# Mutating a minibinder against a CRAL-TRIO domain-containing protein

The target is a CRAL-TRIO domain-containing protein from Schizophora.

Target sequence: MGQLFICNSSREQYKQAVKQFIDLCNNIGSTCSARRNISQTTAVKFLYARKFDITRAVSLYEQHEQIRLKEGLYNIDPDAEPLYSELKTGKFTILPARDSSGAAIALFTANKHSPLNVTHTTTLQGIVYQLDCALQDTETQKAGLVFIYDMSGSKYSNFDYDLSQKILTLLKVSVHISSSLLYKK

Starting binder sequence: MKKIKKREYKERVGGDNIRRSIEIDDDGNIRVTLIVSDDDDDDDSPTLKLEFDFGKEHKLAIIRIKF

Predicted starting complex, target first:
């Protein structure tokens, strides 16, 4: 018999928080929170990210939805060009090993990035796709993520401030928010 | 040893405060820094920093993010 995540006495409070989260997201009525079937799994992820503070979790959800829509980071197809070739460069990868605390390890290798041959949007799609896959793992959600930016073998002139800024912004928002709602691959 | 700041750039983008800087020290070593932080911080939002010294051996920048 499997164990539940919640002990018997707190199970009702947990379900109540999830229900309140979903009700608030549906009742806000903003354009970026158009009615969608928000799963309990999704609700729990946002609630954990804000220590079960319902209002702050709802605000985080709205921010996440707006960024994904604005940057075109939904329905990412890893098999379509130019993203397929971008993924094969290996410039961004989730390592198979975790750190000593159980965090996932993401590695960006600047020496493998060619700014003349790929748009920042394509690079960001590859990063988001891989981060979304890693964040489906509850161990990653609980232990976090270590991001390594590797400038080995690169010169000062190879540092891309604009791409790096976008990566950091994406890490700040998307890593707090795991998303398994688009693909189960 | 004093560092000679060459250029700093600050901007605000979508609720984030962005700081970019380039420093050159007395030995000619170049350091680049990029910082992204929230404008309206709650205590759960991290400040993320990349920093590289190109006058020394190249380094890995490591960012730890916890939920």
């Amino acid at each position: 018999m499997g164990q539940l995540f919640i002990c018997n006495s707190s199970r009702e409070q947990y379900k109540q928080a999830v229900k309140q989260f979903i009700d608030l997201c549906n009742n806000i009525g903003s354009t970026c929170s158009a009615r969608r079937n928000i799963s309990q799994t999704t609700a729990v992820k946002f609630l954990y990210a804000r220590k079960f503070d319902i209002t702050r979790a709802v605000s985080l959800y709205e921010q996440h939805e707006q960024i994904r829509l604005k940057e075109g980071l939904y329905n990412i197809d890893p098999d379509a060009e130019p993203l397929y070739s971008e993924l094969k460069t290996g410039k961004f990868t989730i390592l198979p090993a975790r750190d000593s605390s159980g965090a996932a390890i993401a590695l960006f290798t600047a020496n493998k990035h060619s700014p003349l041959n790929v748009t920042h949007t394509t690079t960001l799609q590859g990063i988001v796709y891989q981060l979304d896959c890693a964040l489906q793992d509850t161990e990653t959600q609980k232990a976090g993520l270590v991001f390594i930016y590797d400038m080995s073998g690169s010169k000062y002139s190879n540092f891309d401030y604009d791409l790096s800024q976008k990566i950091l912004t994406l890490l700040k928002v998307s890593v707090h928010i795991s998303s398994s709602l688009l693909y189960k691959k | 040893m004093k560092k000679i700041k060459k250029r700093e750039y600050k901007e605000r983008v979508g609720g984030d405060n962005i700081r970019r800087s380039i420093e050159i020290d007395d030995d000619g070593n170049i350091r680049v820094t990029l910082i992204v932080s929230d404008d309206d911080d709650d205590d759960d939002s991290p400040t993320l920093k990349l920093e590289f010294d190109f006058g020394k051996e190249h380094k890995l920048a490591i960012i730890r993010i916890k939920f």

All structures and mutation effects here come from calculation, and none has been measured in the lab.

## Mutant 1

Q: What does Phe52→Ile + Ile63→Ser do to the binder?

A: The pair is predicted to be deleterious. Ile52 still meets the target's Tyr149, Met151 and Phe159. Ser63 keeps the backbone hydrogen bond to target Phe147 but no longer packs against it, a possible cost of going small and polar.

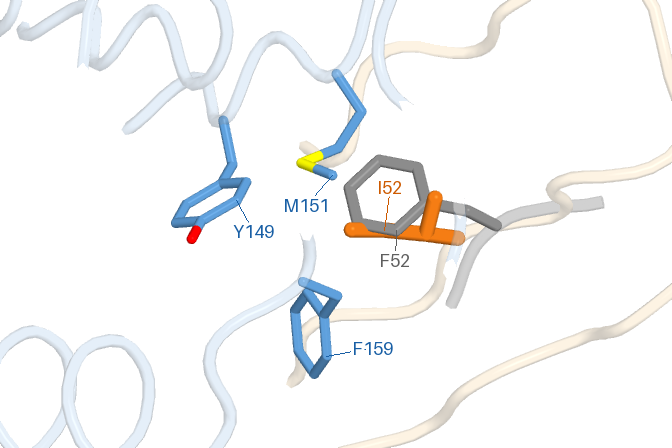
Phe52→Ile beside target Tyr149, Met151 and Phe159, with the old side chain gray, the new one orange and target residues blue. Throughout, dashed lines are the polar contacts of just the one model drawn; the text goes by what most predictions agree on, which may be fewer bonds.

## Mutant 2

Q: How does Leu50→Met fare?

A: Predicted affinity is far lower. Leu50 packs against the target's Tyr149, Phe159 and Leu168, whereas the mutant cannot be placed reliably. Methionine is also hydrophobic, so leucine's branched shape may matter.

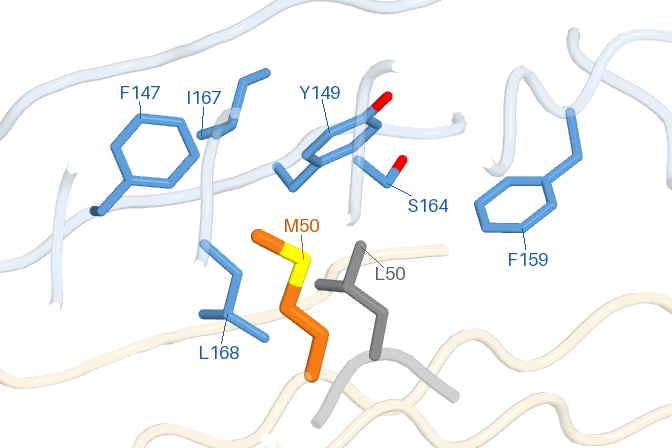
Leu50→Met among target residues including Tyr149, Phe159 and Leu168.

## Mutant 3

Q: What about Ile30→Lys + His58→Glu?

A: The calculation favors this mutant, which becomes the parent sequence. Lys30 packs on target Tyr156 as isoleucine did, and Glu58 grazes target Ser152 where histidine had no stable contact. Next door, binder Lys59 gains hydrogen bonds to target Ser152 and Ser154, suggesting a better-seated loop, though neither mutation can be credited alone.

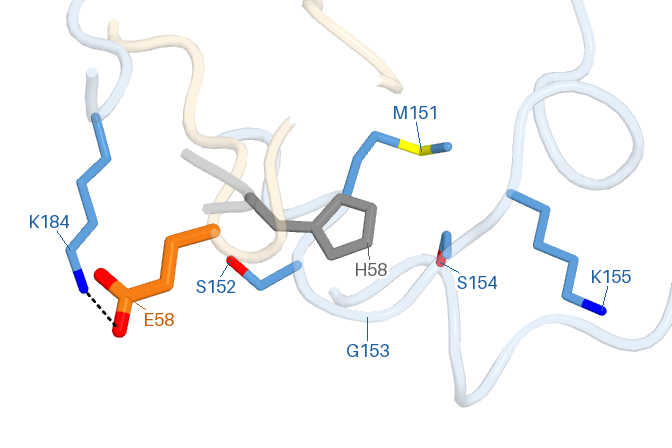
His58→Glu near the target stretch from Met151 to Lys155.

## Mutant 4

Q: What follows from Pro46→Val?

A: Predicted affinity is higher, and the mutation joins the parent sequence. In this binder strand, proline touches target Lys172, while valine also reaches His176. Binder Asp38 gains a hydrogen bond to that histidine too. Valine's preference for strands may help.

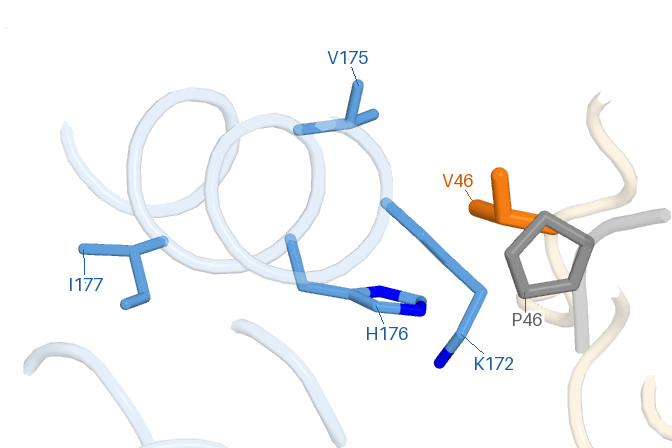
Pro46→Val beside target Lys172, Val175 and His176.

## Mutant 5

Q: How does the calculation treat Leu60→Pro + Ile65→Asn?

A: It disfavors the pair. Pro60 gives up leucine's packing on target Asp150, and neighboring binder Lys59 loses backbone hydrogen bonds. Asn65 keeps target Val175 but loses side-chain packing on Leu145 and Leu171. Either a proline in the strand or an amide on a hydrophobic patch could be responsible.

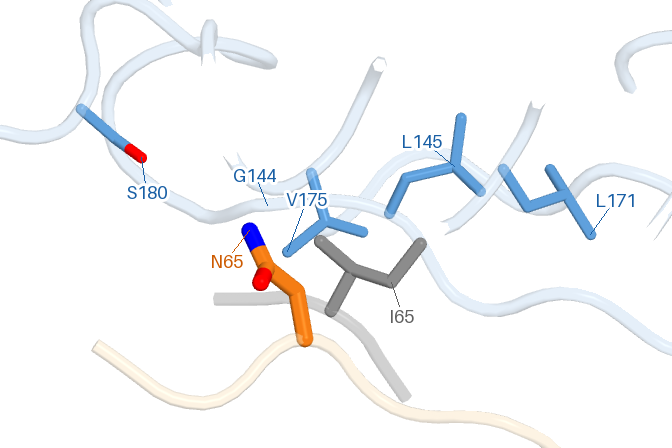
Ile65→Asn near target Leu145, Leu171 and Val175.

## Mutant 6

Q: What is the effect of Asp42→Gly?

A: It is predicted to be neutral, so the parent sequence stays. Glycine loses this loop residue's packing and salt bridge with target Arg56, which apparently contribute little.

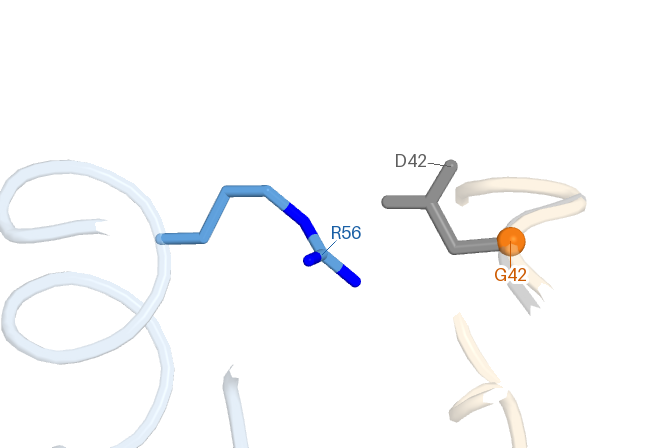
Asp42→Gly near target Arg56.

## Mutant 7

Q: Where does Leu34→Asp + Phe52→Lys lead?

A: The pair is predicted to be strongly deleterious, with no dependable binding pose. In the parent sequence, Leu34 rests on the target helix at Ser164, Gln165 and Leu168, and Phe52 on target Tyr149, Met151 and Phe159. Burying charges at these packed sites is probably costly.

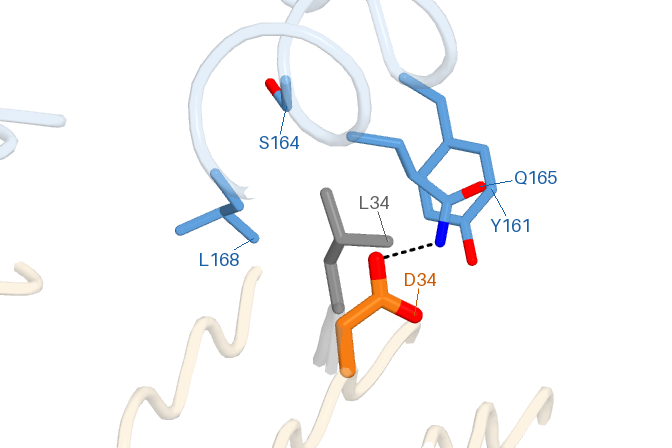
Leu34→Asp facing target Tyr161, Ser164, Gln165 and Leu168.

## Mutant 8

Q: Does Asp44→Asn make a difference?

A: Predicted affinity is about the same, and the mutation is not kept. Asp44 forms salt bridges from its loop to target Arg50 and Arg56, while uncharged asparagine lies against target Lys51. This charge also seems dispensable.

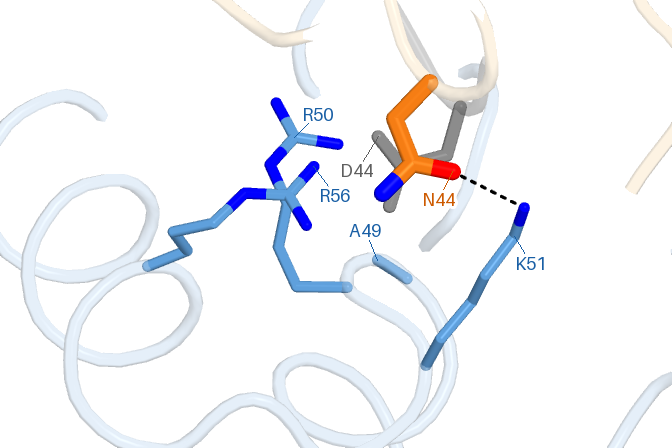
Asp44→Asn near target Arg50, Lys51 and Arg56.

## Mutant 9

Q: What happens with Thr33→Tyr + Phe52→Tyr?

A: Predicted affinity is lower. Position 33 only brushes target Tyr161, before and after. Tyr52 retains target Met151 but loses Tyr149 and Phe159, perhaps because its hydroxyl fits poorly in this hydrophobic site.

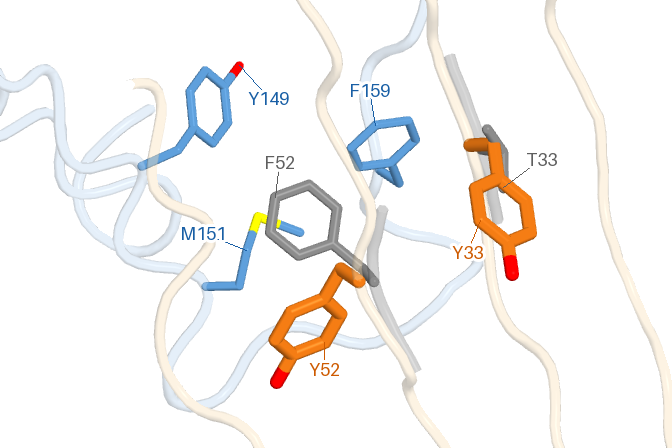
The Thr33→Tyr + Phe52→Tyr mutant, with target Tyr149, Met151 and Phe159.

## Mutant 10

Q: How does Asp42→Asn compare with the parent sequence?

A: The calculation has no preference, and Asp42 stays. Asparagine still packs on target Arg56 without the salt bridge, in line with the glycine result.

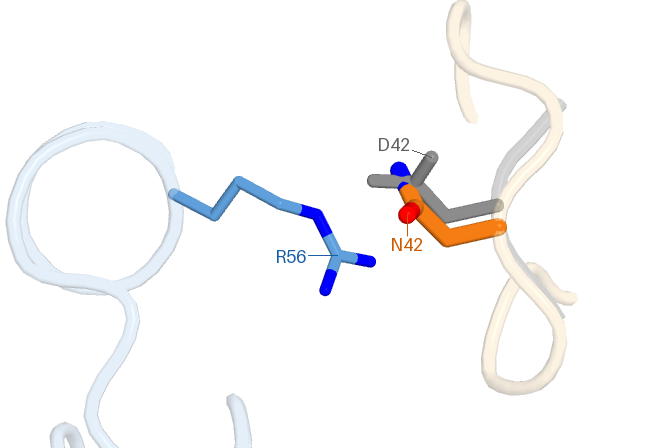
Asp42→Asn beside target Arg56.

## Mutant 11

Q: What comes of Phe52→Ile + Leu60→Ile?

A: The pair is predicted to be neutral and is not adopted. Ile60 packs on target Asp150 as leucine does. Ile52 holds target Tyr149 and Met151 but loses Phe159, which binder Leu50 picks up. This hints that Ile63→Ser was the costly part of mutant 1, although the parent sequences differ.

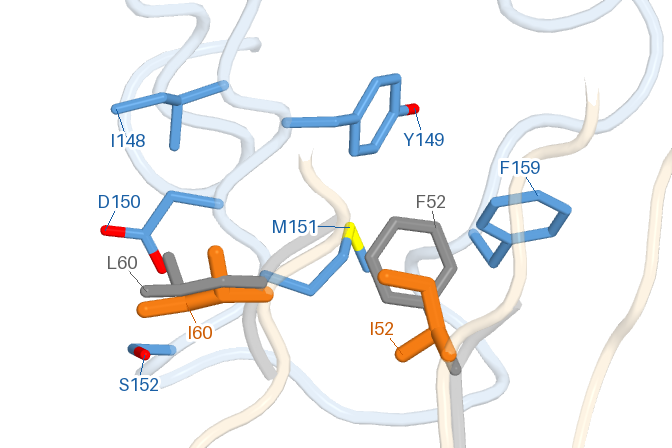
Phe52→Ile + Leu60→Ile near target Tyr149, Asp150, Met151 and Phe159.

## Mutant 12

Q: And Phe52→Ala + Phe54→Trp?

A: Predicted affinity is essentially unchanged, so the parent sequence stands. Alanine still touches all three of Phe52's target partners. Trp54 keeps target Met151, Lys155, Tyr156 and Phe159, and trades packing on Ser154 for hydrogen bonds to it. The larger ring may offset the smaller side chain at 52.

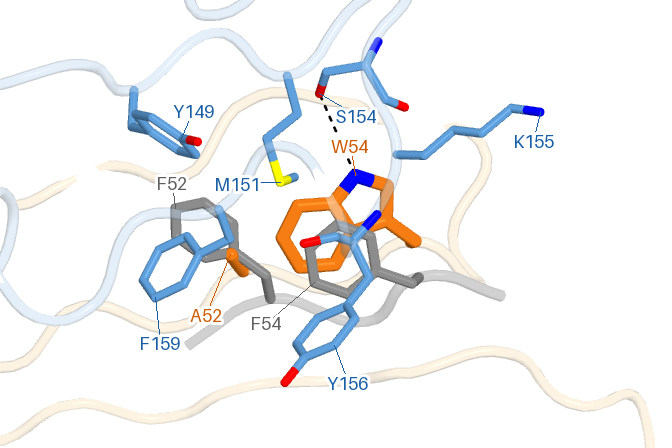
Phe52→Ala + Phe54→Trp among target Tyr149, Met151, Ser154, Tyr156 and Phe159.

## Mutant 13

Q: What does Asp42→Tyr change?

A: The predicted effect is neutral, and the mutation is set aside. Tyrosine packs against target Arg56 with no salt bridge. With glycine, asparagine and tyrosine all tolerated, position 42 looks permissive.

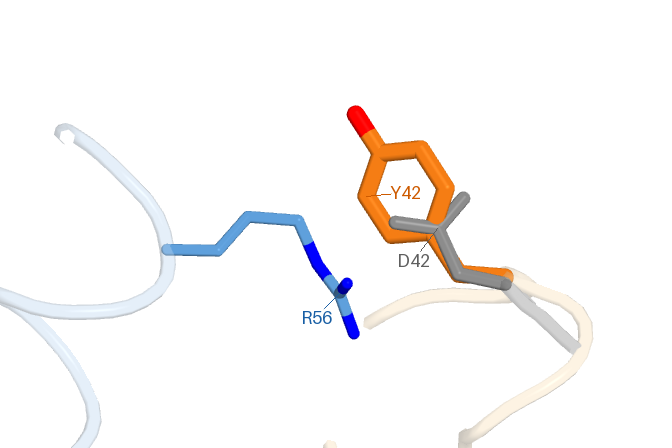
Asp42→Tyr beside target Arg56.

## Mutant 14

Q: How does Glu57→Thr turn out?

A: It is neither favored nor disfavored, and Glu57 remains. Glutamate skims target Ser152 and Gly153, whereas threonine makes a backbone hydrogen bond with Gly153. That bond needs no particular side chain and appears to add little.

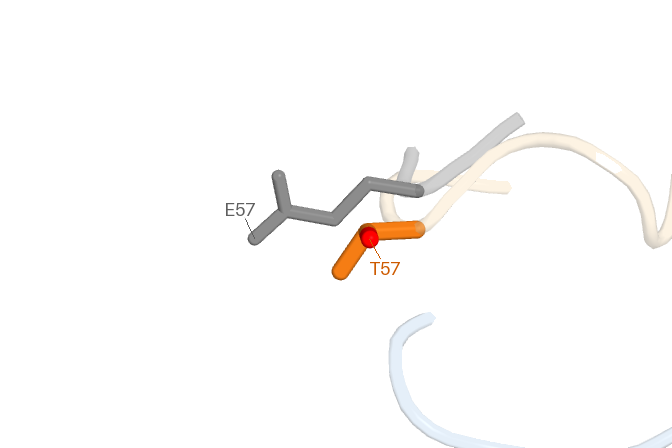
Glu57→Thr, with no target residue close enough to be drawn.

## Mutant 15

Q: What is the result of Val46→Asp + Lys59→Pro?

A: The calculation disfavors this mutant. Asp46 swaps packing on target Lys172 and His176 for a salt bridge to Arg50. Pro59 keeps the backbone bond to target Met151 but loses lysine's hydrogen bonds to Ser152 and Ser154, as might be expected of a residue with no NH donor. Either loss could outweigh the new bridge.

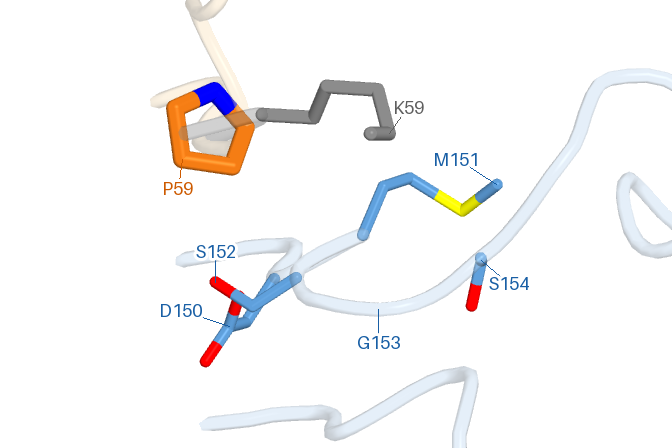
Lys59→Pro along the target stretch from Asp150 to Ser154.

## Mutant 16

Q: Where does Ser21→Ile + Ile65→Leu leave the design?

A: The pair is predicted to be beneficial and enters the parent sequence. Ile21 drops serine's backbone hydrogen bond to target Tyr161, while binder Ile18 gains packing on that ring. Leu65 has the same target partners as isoleucine: Leu145, Leu171 and Val175. The contacts do not clearly explain the gain.

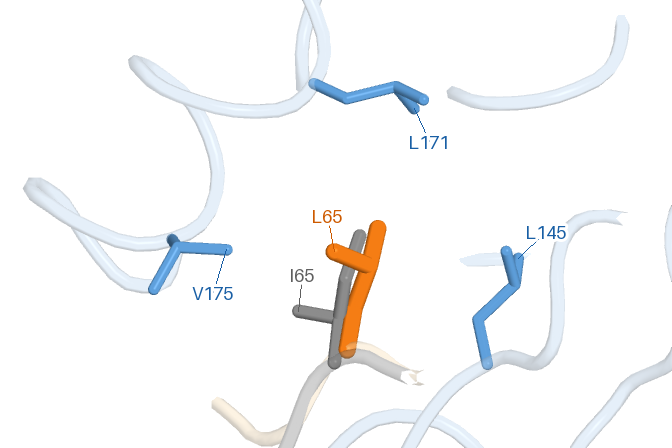
Ile65→Leu against target Leu145, Leu171 and Val175.

## Mutant 17

Q: What does the calculation make of Leu48→Ser + Phe52→Trp?

A: Predicted affinity is much lower, and no convincing complex emerges. Leu48 packs on the target's Leu168, Leu171 and Lys172, a surface serine is probably too small to cover. Tryptophan may also crowd Phe52's site at target Tyr149, Met151 and Phe159. The two effects cannot be separated.

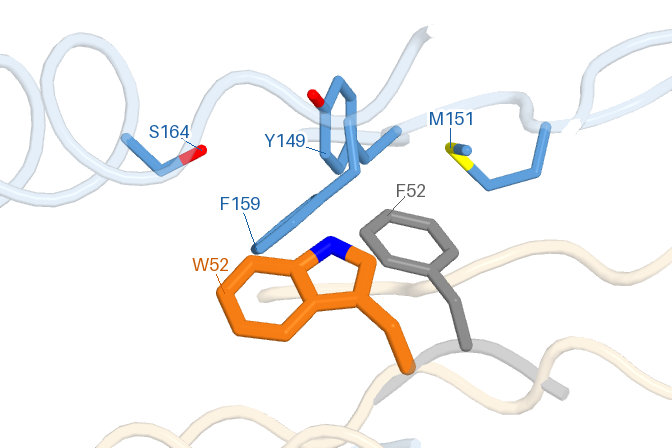
Phe52→Trp near target Tyr149, Met151, Phe159 and Ser164.

## What this target wants from a binder

Mutant 16 is the best design, carrying Ser21→Ile + Ile30→Lys + Pro46→Val + His58→Glu + Ile65→Leu. Its interface is confidently modelled, and its predicted affinity is far higher than that of the starting binder.

Final binder sequence: MKKIKKREYKERVGGDNIRRIIEIDDDGNKRVTLIVSDDDDDDDSVTLKLEFDFGKEEKLAIIRLKF

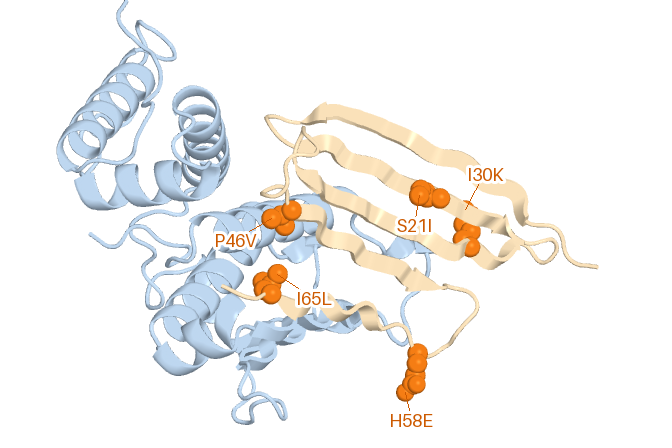
The final complex, with the target pale blue, the binder pale orange and side chains that differ from the start as orange spheres.

The predictions favor a sheet with a hydrophobic face. Binder Leu34, Val46 and Leu48 cover the target helix from Tyr161 to His176, while Leu50, Phe52 and Phe54 fill the region around target Tyr149, Met151 and Phe159. Valine is preferred to proline at 46, and leucine to methionine at 50. Position 52 accepts isoleucine or alanine in some pairings, while every mutant with lysine, tyrosine or tryptophan there is disfavored, though each has a second mutation.

At the sheet's edge, binder Ala61, Ile63 and Leu65 pair through their backbones with target Tyr149, Phe147 and Leu145, and Lys59 extends the hydrogen bonding to Met151, Ser152 and Ser154. The calculations point to branched hydrophobic side chains at 63 and 65. Binder positions 42, 44 and 57 can each give up their charge with little predicted effect.

Judging mostly from paired mutations, the things to avoid are proline at binder positions 59 and 60, and charged or small polar side chains on the hydrophobic face.